Researcher: The target is a plasmid stabilization protein from Thermodesulfobacteriota, possibly just one domain of it, and the design is a helical minibinder of 90 residues.

Target sequence: MVFQIIYTERAKKDLDELKADKSKKKILKAIIKSIKFLAQNPKHPSLKTHQYYSIAPVYPGQRVWEAYAQDKTPAAYRVFWCYGPKKNQITIISITPHP

Starting design: GSISKKEIVEELIEAAIGGGIDKSTFRSRIRKALESFEDTEDVYDFYDLFDALIDEKERDTSDEKVKEILGEIMDIFMDEFAEVMEERAQ

Modelled complex:
């Protein structure tokens, strides 16, 4: 069983920007792979999932989590996500370079 | 009777390497395969098989033209996979 992925409008824009930038094809591949891993098993150790406190929750009672893109490049991107809104869903909030 | 995910992946990659299909045809066939799976889990398994076989062939070849083709079809695959993921999202 896999979680259904939901993208916020912010996450869709972040993904579109990555798709448009030819220099970021490896980063995009890593991000897509990480989102796939989130859908299959959000507890997968390679995601290095951490609770992230600086982003306001999207849904009541849901914490924001940070997952790392699975790429050994120095400019690692972060995938911010939460569970919900339904029990079988994960929402991708934003996809940004490491701050 | 039906052809397995692995056999589909193998046939498409070999056809691309051998020049039997062009990039436009490869893109169309990858998209049709990705859309053919009812369960999202099968879509993700197809990705895993494709990624693994590309990696294997990149390690196994010394031909720079083949390496270039493998990179190109991986890029096409990722474009189509990302679109199918978005379509399956709510």
């Amino acid at each position: 069983m896999v979680f259904q992925i939901i993208y916020t409008e912010r996450a869709k824009k972040d993904l579109d920007e990555l798709k448009a930038d030819k220099s970021k094809k490896k980063i995009l591949k890593a991000i897509i792979k990480s989102i796939k891993f989130l859908a299959q098993n959000p507890k997968h150790p390679s995601l290095k999932t951490h609770q992230y406190y600086s982003i306001a929750p999207v849904y009541p009672g849901q914490r924001v989590w940070e997952a790392y893109a699975q790429d050994k490049t120095p400019a690692a991107y972060r995938v911010f996500w939460c569970y919900g809104p339904k029990k079988n869903q994960i929402t991708i909030i934003s996809i940004t370079p490491h701050p | 009777g039906s052809i397995s995910k692995k056999e589909i992946v193998e046939e498409l990659i070999e056809a691309a390497i051998g020049g039997g299909i062009d990039k436009s045809t490869f893109r169309s066939r990858i998209r049709k395969a990705l859309e053919s799976f009812e369960d999202t889990e099968d879509v993700y398994d197809f990705y895993d098989l494709f990624d693994a076989l590309i990696d294997e062939k990149e390690r196994d070849t010394s031909d720079e033209k083949v390496k270039e083709i493998l990179g190109e079809i991986m890029d096409i695959f990722m474009d189509e996979f990302a679109e199918v993921m978005e379509e399956r999202a709510q």

What is the site like?

Modeller: Its helices offer hydrophobic Leu15, Leu28, Ile32 and Ile35 among lysines 12, 19, 25, 29 and 36, with acidic Asp16 nearby and a strand running from Gln4 to Tyr7. The binder meets it with helices 3 and 4. Every structure and outcome here is a model's prediction, with no binding measurements behind it.

Researcher: Take Y44F/M85L. Binder Tyr44 rests against target Val2, Lys36, Ala39 and Gln40, and Met85 against Ile35. What happens?

Modeller: The variant is a poorer predicted binder. The model cannot place it reliably, so there are no new contacts to explain why two conservative substitutions fare this way.

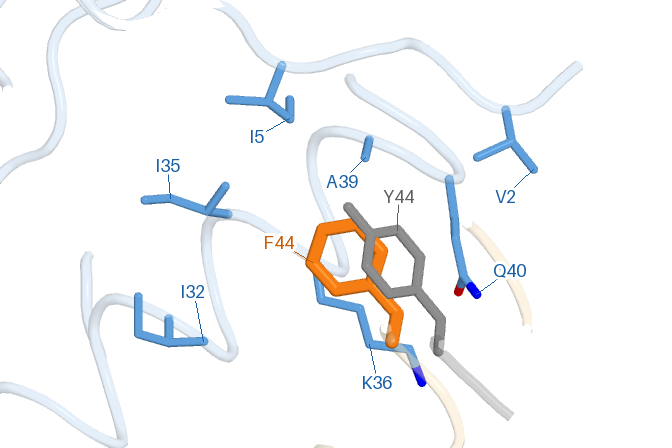
Y44F near target Val2, Ile35 and Lys36, with the old side chain gray, the new one orange and target residues blue. These views use one predicted model apiece and draw its polar contacts as dashes; only those that persist from model to model count as bonds in the text.

Researcher: And D75S/A89G? Asp75 lies against the target's Lys25, and Ala89 against its Tyr7.

Modeller: That is predicted to impair binding, and the docking is uncertain. Glycine removes a methyl contact and tends to loosen helices, which may contribute.

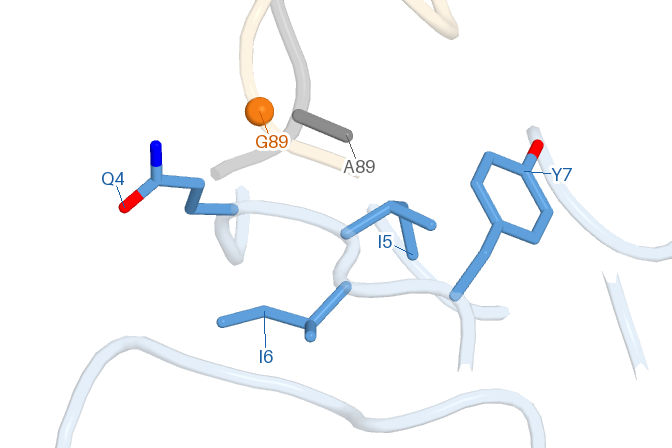
A89G beside target Gln4 to Tyr7, overlaid on the starting pose.

Researcher: In E41N/E83R, Glu41 touches target Val2, and Glu83 forms a salt bridge with target Lys19.

Modeller: It is less likely to bind, by the model, with no dependable arrangement. Arginine would put a positive charge beside Lys19, a plausible cost, though the two effects cannot be separated.

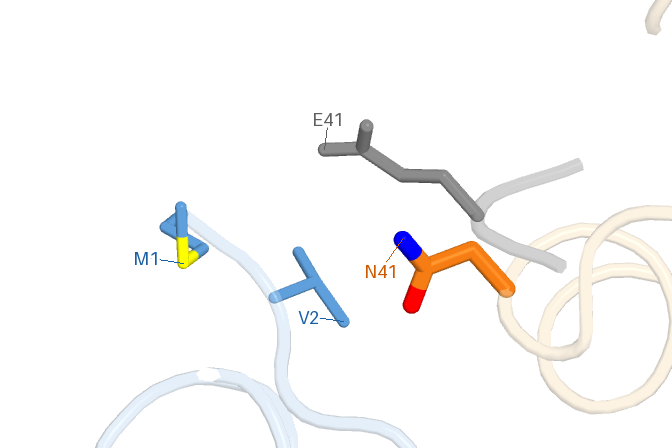
E41N beside target Met1 and Val2.

Researcher: What about M74N/D75W? Met74 contacts the target's Lys29, and Asp75 its Lys25.

Modeller: Predicted binding is impaired, and no clear complex emerges. Asparagine may cover the hydrocarbon stem of Lys29 less well than methionine, or tryptophan may be too bulky.

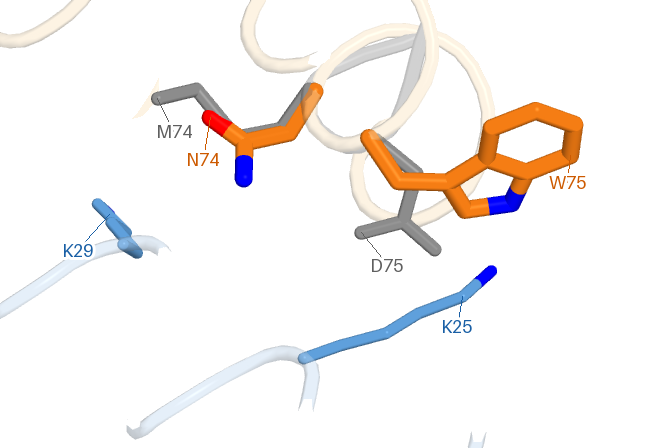
M74N and D75W near target Lys25 and Lys29, overlaid on the starting pose.

Researcher: E83D/A89S shortens the acid paired with target Lys19 and adds a hydroxyl to the alanine on target Tyr7.

Modeller: This gives a poorer predicted binder whose position is unresolved. Serine may suit the aromatic ring less well, but that is only an inference.

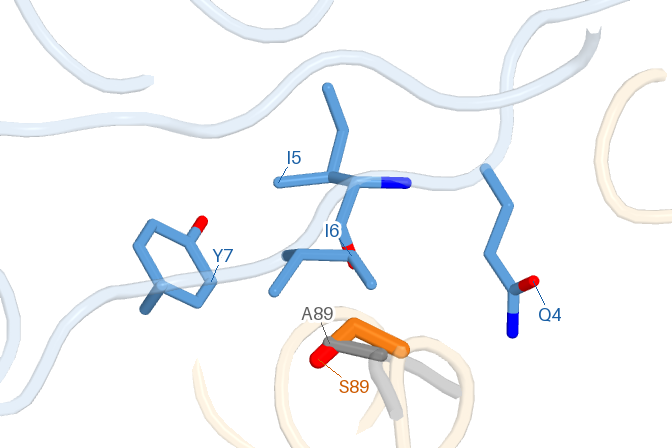
A89S beside target Gln4 to Tyr7, overlaid on the starting pose.

Researcher: How does D48N/D55A/M85E/Q90Y do? Asp48 pairs with target Lys36, Asp55 grazes Lys29, Met85 touches Ile35, and Gln90 touches Gln4.

Modeller: By the model, it is less likely to bind, and its placement is unreliable. Two acids disappear from beside lysines while a new one faces a hydrophobic residue, and either could hurt.

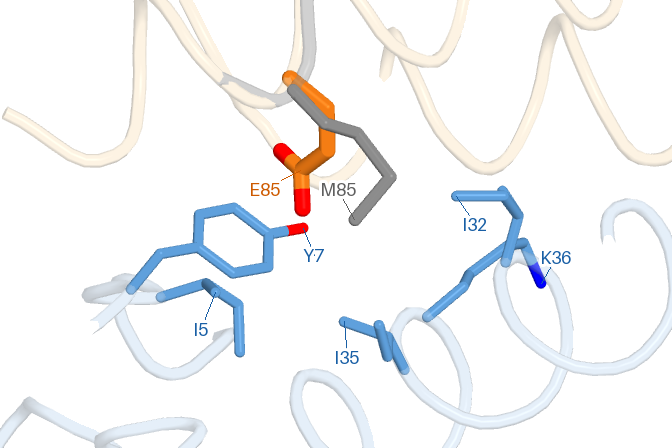
M85E near target Tyr7, Ile32 and Ile35, overlaid on the starting pose.

Researcher: Consider D55Q/A89H. Asp55 only brushes the target's Lys29, while Ala89 sits on its Tyr7.

Modeller: The pair is predicted to impair binding, leaving no trustworthy geometry. Histidine might crowd the strand, and glutamine gives up a charge attraction.

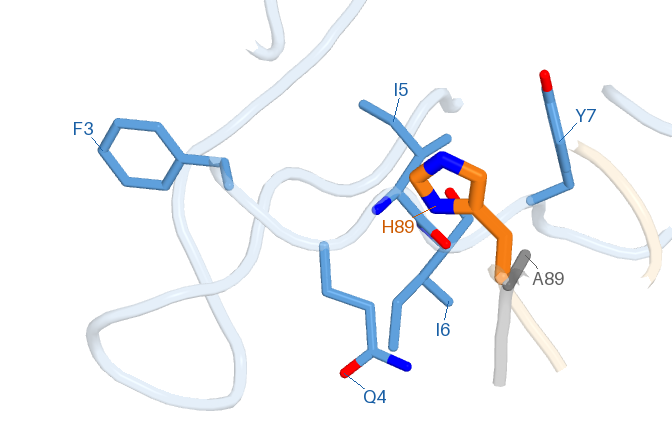
A89H beside target Phe3 to Tyr7, overlaid on the starting pose.

Researcher: Then V9A/E41M/R59E/A89G. Binder Val9 and Arg59 have no consistent partner on the target, Glu41 meets its Val2, and Ala89 its Tyr7.

Modeller: It is a poorer predicted binder, without a settled docking. Both variants with Gly89 have fared worse, although the substitutions away from the interface could also disturb the binder's fold.

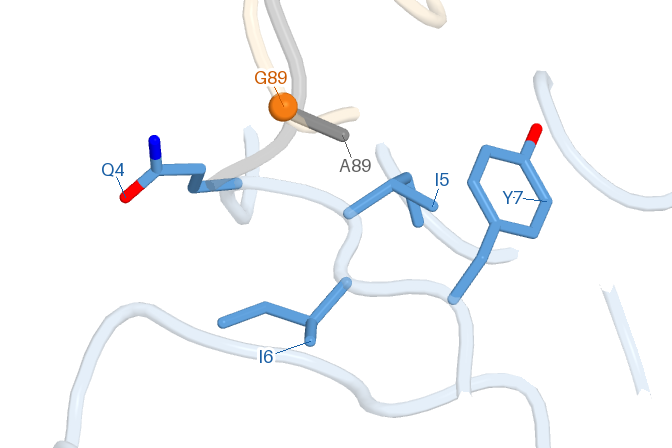
A89G next to target Ile6 and Tyr7, overlaid on the starting pose.

Researcher: What does Y47E/D55Y do? Tyr47 leans on target Lys36, and Asp55 is just within reach of target Lys29.

Modeller: It makes binding less likely, by the model, and the complex is poorly defined. An acid looks attractive among lysines, but may not replace a ring's broad packing surface.

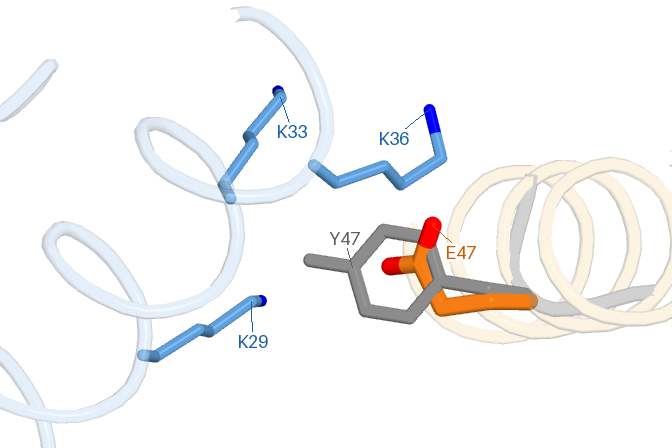
Y47E near target Lys29, Lys33 and Lys36, overlaid on the starting pose.

Researcher: Take Y44F/D51F/A89V/Q90E. Tyr44 contacts target Val2, Lys36, Ala39 and Gln40. Asp51 pairs with Lys29, Ala89 touches Tyr7, and Gln90 touches Gln4.

Modeller: Impaired binding is predicted, with no reliable placement, so the starting sequence remains the working design. Losing the Asp51 salt bridge is one possible cause among several.

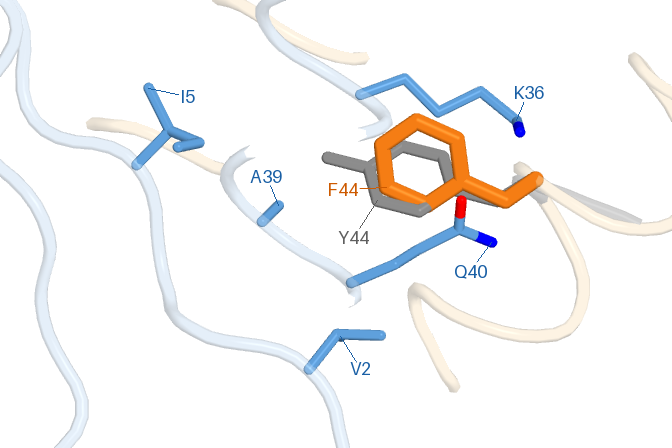
Y44F near target Val2, Lys36, Ala39 and Gln40, overlaid on the starting pose.

Researcher: And E41M/A82I? Glu41 is against the target's Val2, while Ala82 scarcely reaches its Lys19 and Ile32.

Modeller: That is a far better predicted binder and becomes the working design. Met41 lies on target Lys36 and Gln40, and Ile82 reaches Lys19, Leu28 and Ile32, probably filling hydrophobic space that alanine leaves empty.

The neighbours shift too. Binder Tyr44 trades target Ala39 and Gln40 for Ile35, Tyr47 moves from Lys36 to Ile32, and Asp45 gains a salt bridge with Lys36. Met41 also appears in an earlier, poorer variant, so Ile82 is the tempting explanation, but neither is tested alone.

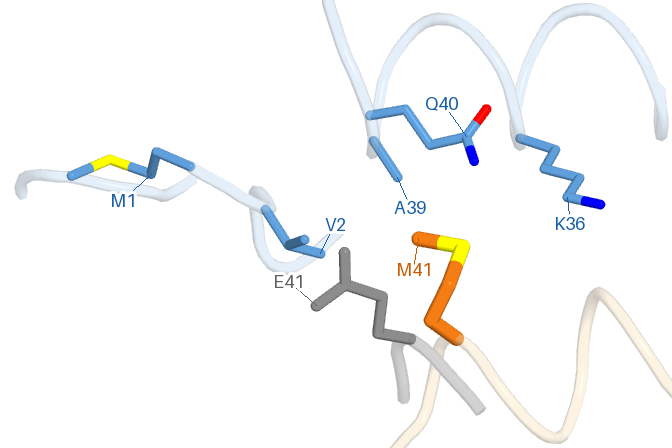
E41M near target Val2, Lys36 and Gln40.

Researcher: From there, Y47V/D75Q. Tyr47 now covers target Ile32, and Asp75 touches target Lys22 and forms a salt bridge with Lys25.

Modeller: The variant is much less likely to bind, by the model, and no longer docks convincingly. Valine may be too short to reach Ile32, and glutamine cannot keep the salt bridge.

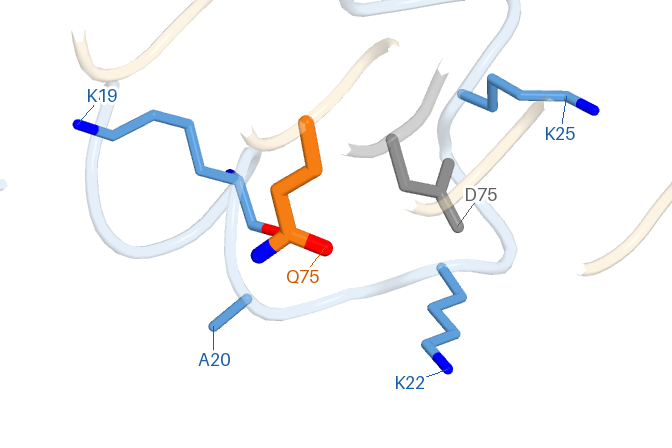
D75Q near target Lys19, Lys22 and Lys25.

Researcher: What about Y44F/E86I? Tyr44 rests on target Ile35 and Lys36. Glu86 touches target Tyr7 and sits near the like-charged Asp16.

Modeller: This is predicted to improve binding, and both substitutions are carried forward. Phe44 keeps those contacts and adds target Ile32, while Ile86 settles against Lys12 and Leu15. Binder Asp48 loses its packing against Lys36. Replacing a repelled acid with hydrophobic contact probably helps. Phe44 also occurs in two poorer variants, so its own contribution is unclear.

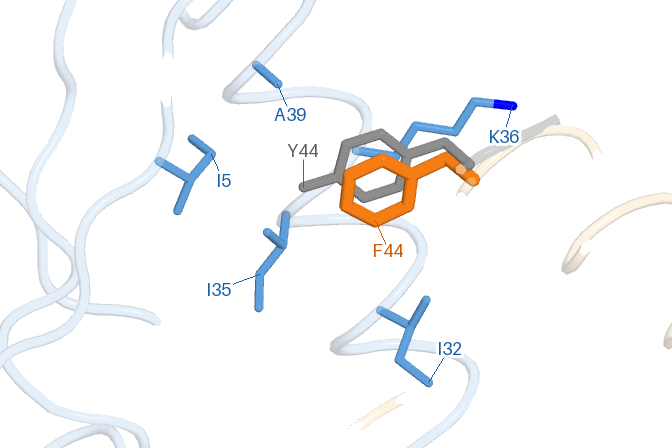
Y44F beside target Ile32, Ile35 and Lys36.

Researcher: Consider D75L/D79S/E83D/M85L. Asp75 touches target Lys22 and pairs with Lys25, while Asp79 touches Lys19 and pairs with Lys22. Glu83 pairs with Lys19, and Met85 now lies on Tyr7.

Modeller: The result is more likely to bind, by the model, and takes over as the working design. Leu75 lies along target Lys22 and Lys25, and Asp83 keeps the Lys19 salt bridge, though close to Asp16. Ser79 only grazes Lys19, as Leu85 does Tyr7. Binder Phe44 loses Ile32, and a backbone hydrogen bond linking binder Gly71 to target Lys25 disappears.

Leucine may suit the lysines' hydrocarbon stems, but with two salt bridges gone, the contacts do not readily explain the gain.

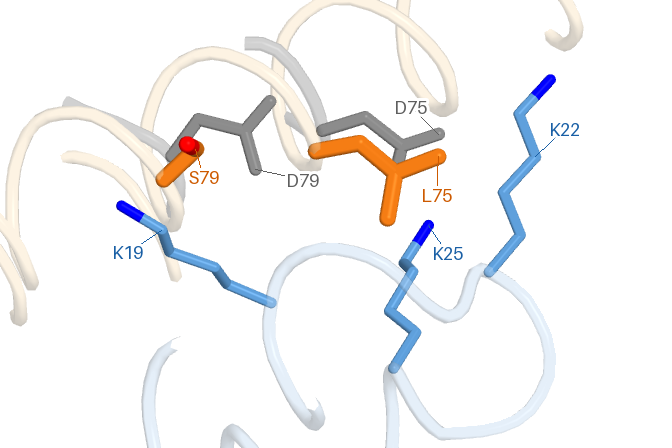
D75L and D79S near target Lys19, Lys22 and Lys25.

Researcher: How does L75K/A89Q fare? Leu75 contacts the target's Lys22 and Lys25, and Ala89 its Ile6 and Tyr7.

Modeller: It is a poorer predicted binder. Gln89 keeps both contacts and adds a hydrogen bond to the backbone of target Tyr7. Lys75, however, loses the packing and brings a positive charge close to target Lys22, which probably outweighs that bond.

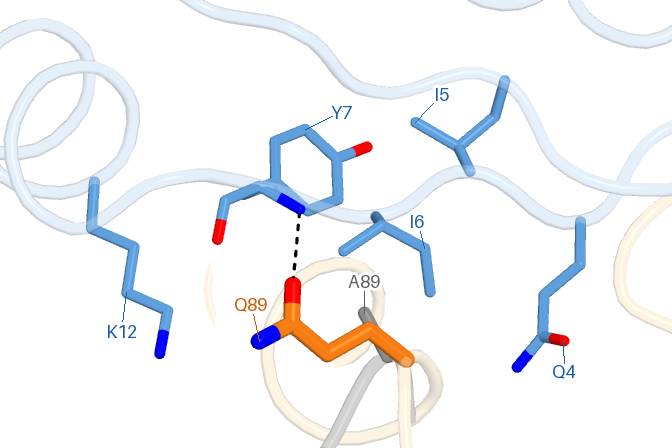
A89Q beside target Ile6, Tyr7 and Lys12.

Researcher: And F44E/Y47M/M74Y/I86W? Phe44 covers target Ile35 and Lys36, Tyr47 covers Ile32, Met74 meets Lys29, and Ile86 meets Lys12 and Leu15.

Modeller: These are predicted to impair binding greatly, and the model finds no credible docking. Helix 3 loses two rings from the hydrophobic patch while helix 4 gains bulk that may not fit. No single substitution can be blamed.

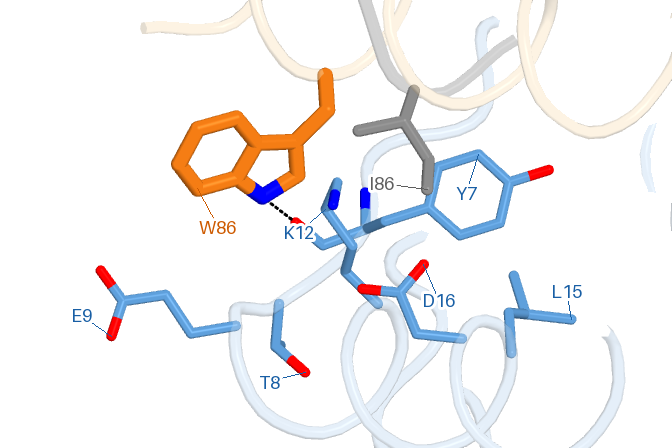
I86W near target Tyr7, Lys12, Leu15 and Asp16.

Researcher: Which design comes out best overall?

Modeller: The one carrying E41M/Y44F/D75L/D79S/A82I/E83D/M85L/E86I. It is a far better predicted binder than the start, with a confidently modelled interface.

Final design: GSISKKEIVEELIEAAIGGGIDKSTFRSRIRKALESFEDTMDVFDFYDLFDALIDEKERDTSDEKVKEILGEIMLIFMSEFIDVLIERAQ

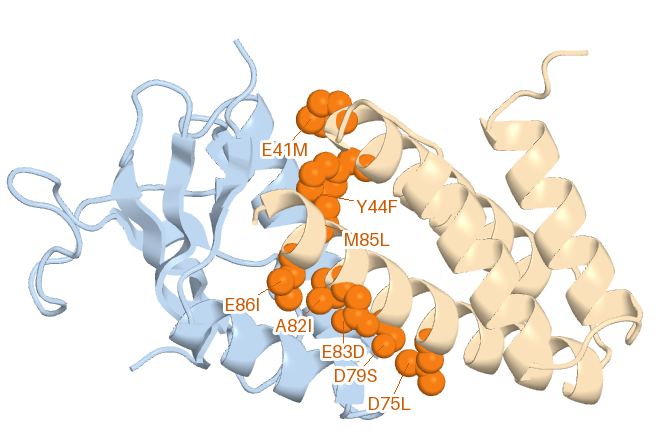
The whole final complex, with the target pale blue, the binder pale orange and side chains that differ from the start as orange spheres.

Researcher: So what does this target want from a binder?

Modeller: The predictions favor a hydrophobic centre. On helix 3, that means aromatic rings at binder positions 44 and 47 over target Ile35 and Ile32, with Met41 against Val2 and Gln40. On helix 4, Phe81 covers Ile32, Ile82 reaches Leu15, Lys19 and Ile32, and Ile86 meets Lys12 and Leu15. Binder Met74, Leu75 and Met78 supply nonpolar contact along the target's lysines, and Ala89 lies on its strand.

Around that centre, the best design pairs acids with lysines: binder Asp45 and Asp48 with target Lys36, Asp51 and Asp55 with Lys29, and Asp83 with Lys19.

The predictions argue against positive charges at binder positions 75 and 83, an acid at 86, losing the rings at 44 and 47, and glycine at 89. Since every variant combines substitutions, these preferences are inferences, and Phe44, Met41, Asp83 and Leu85 each appear in both better and poorer predicted binders.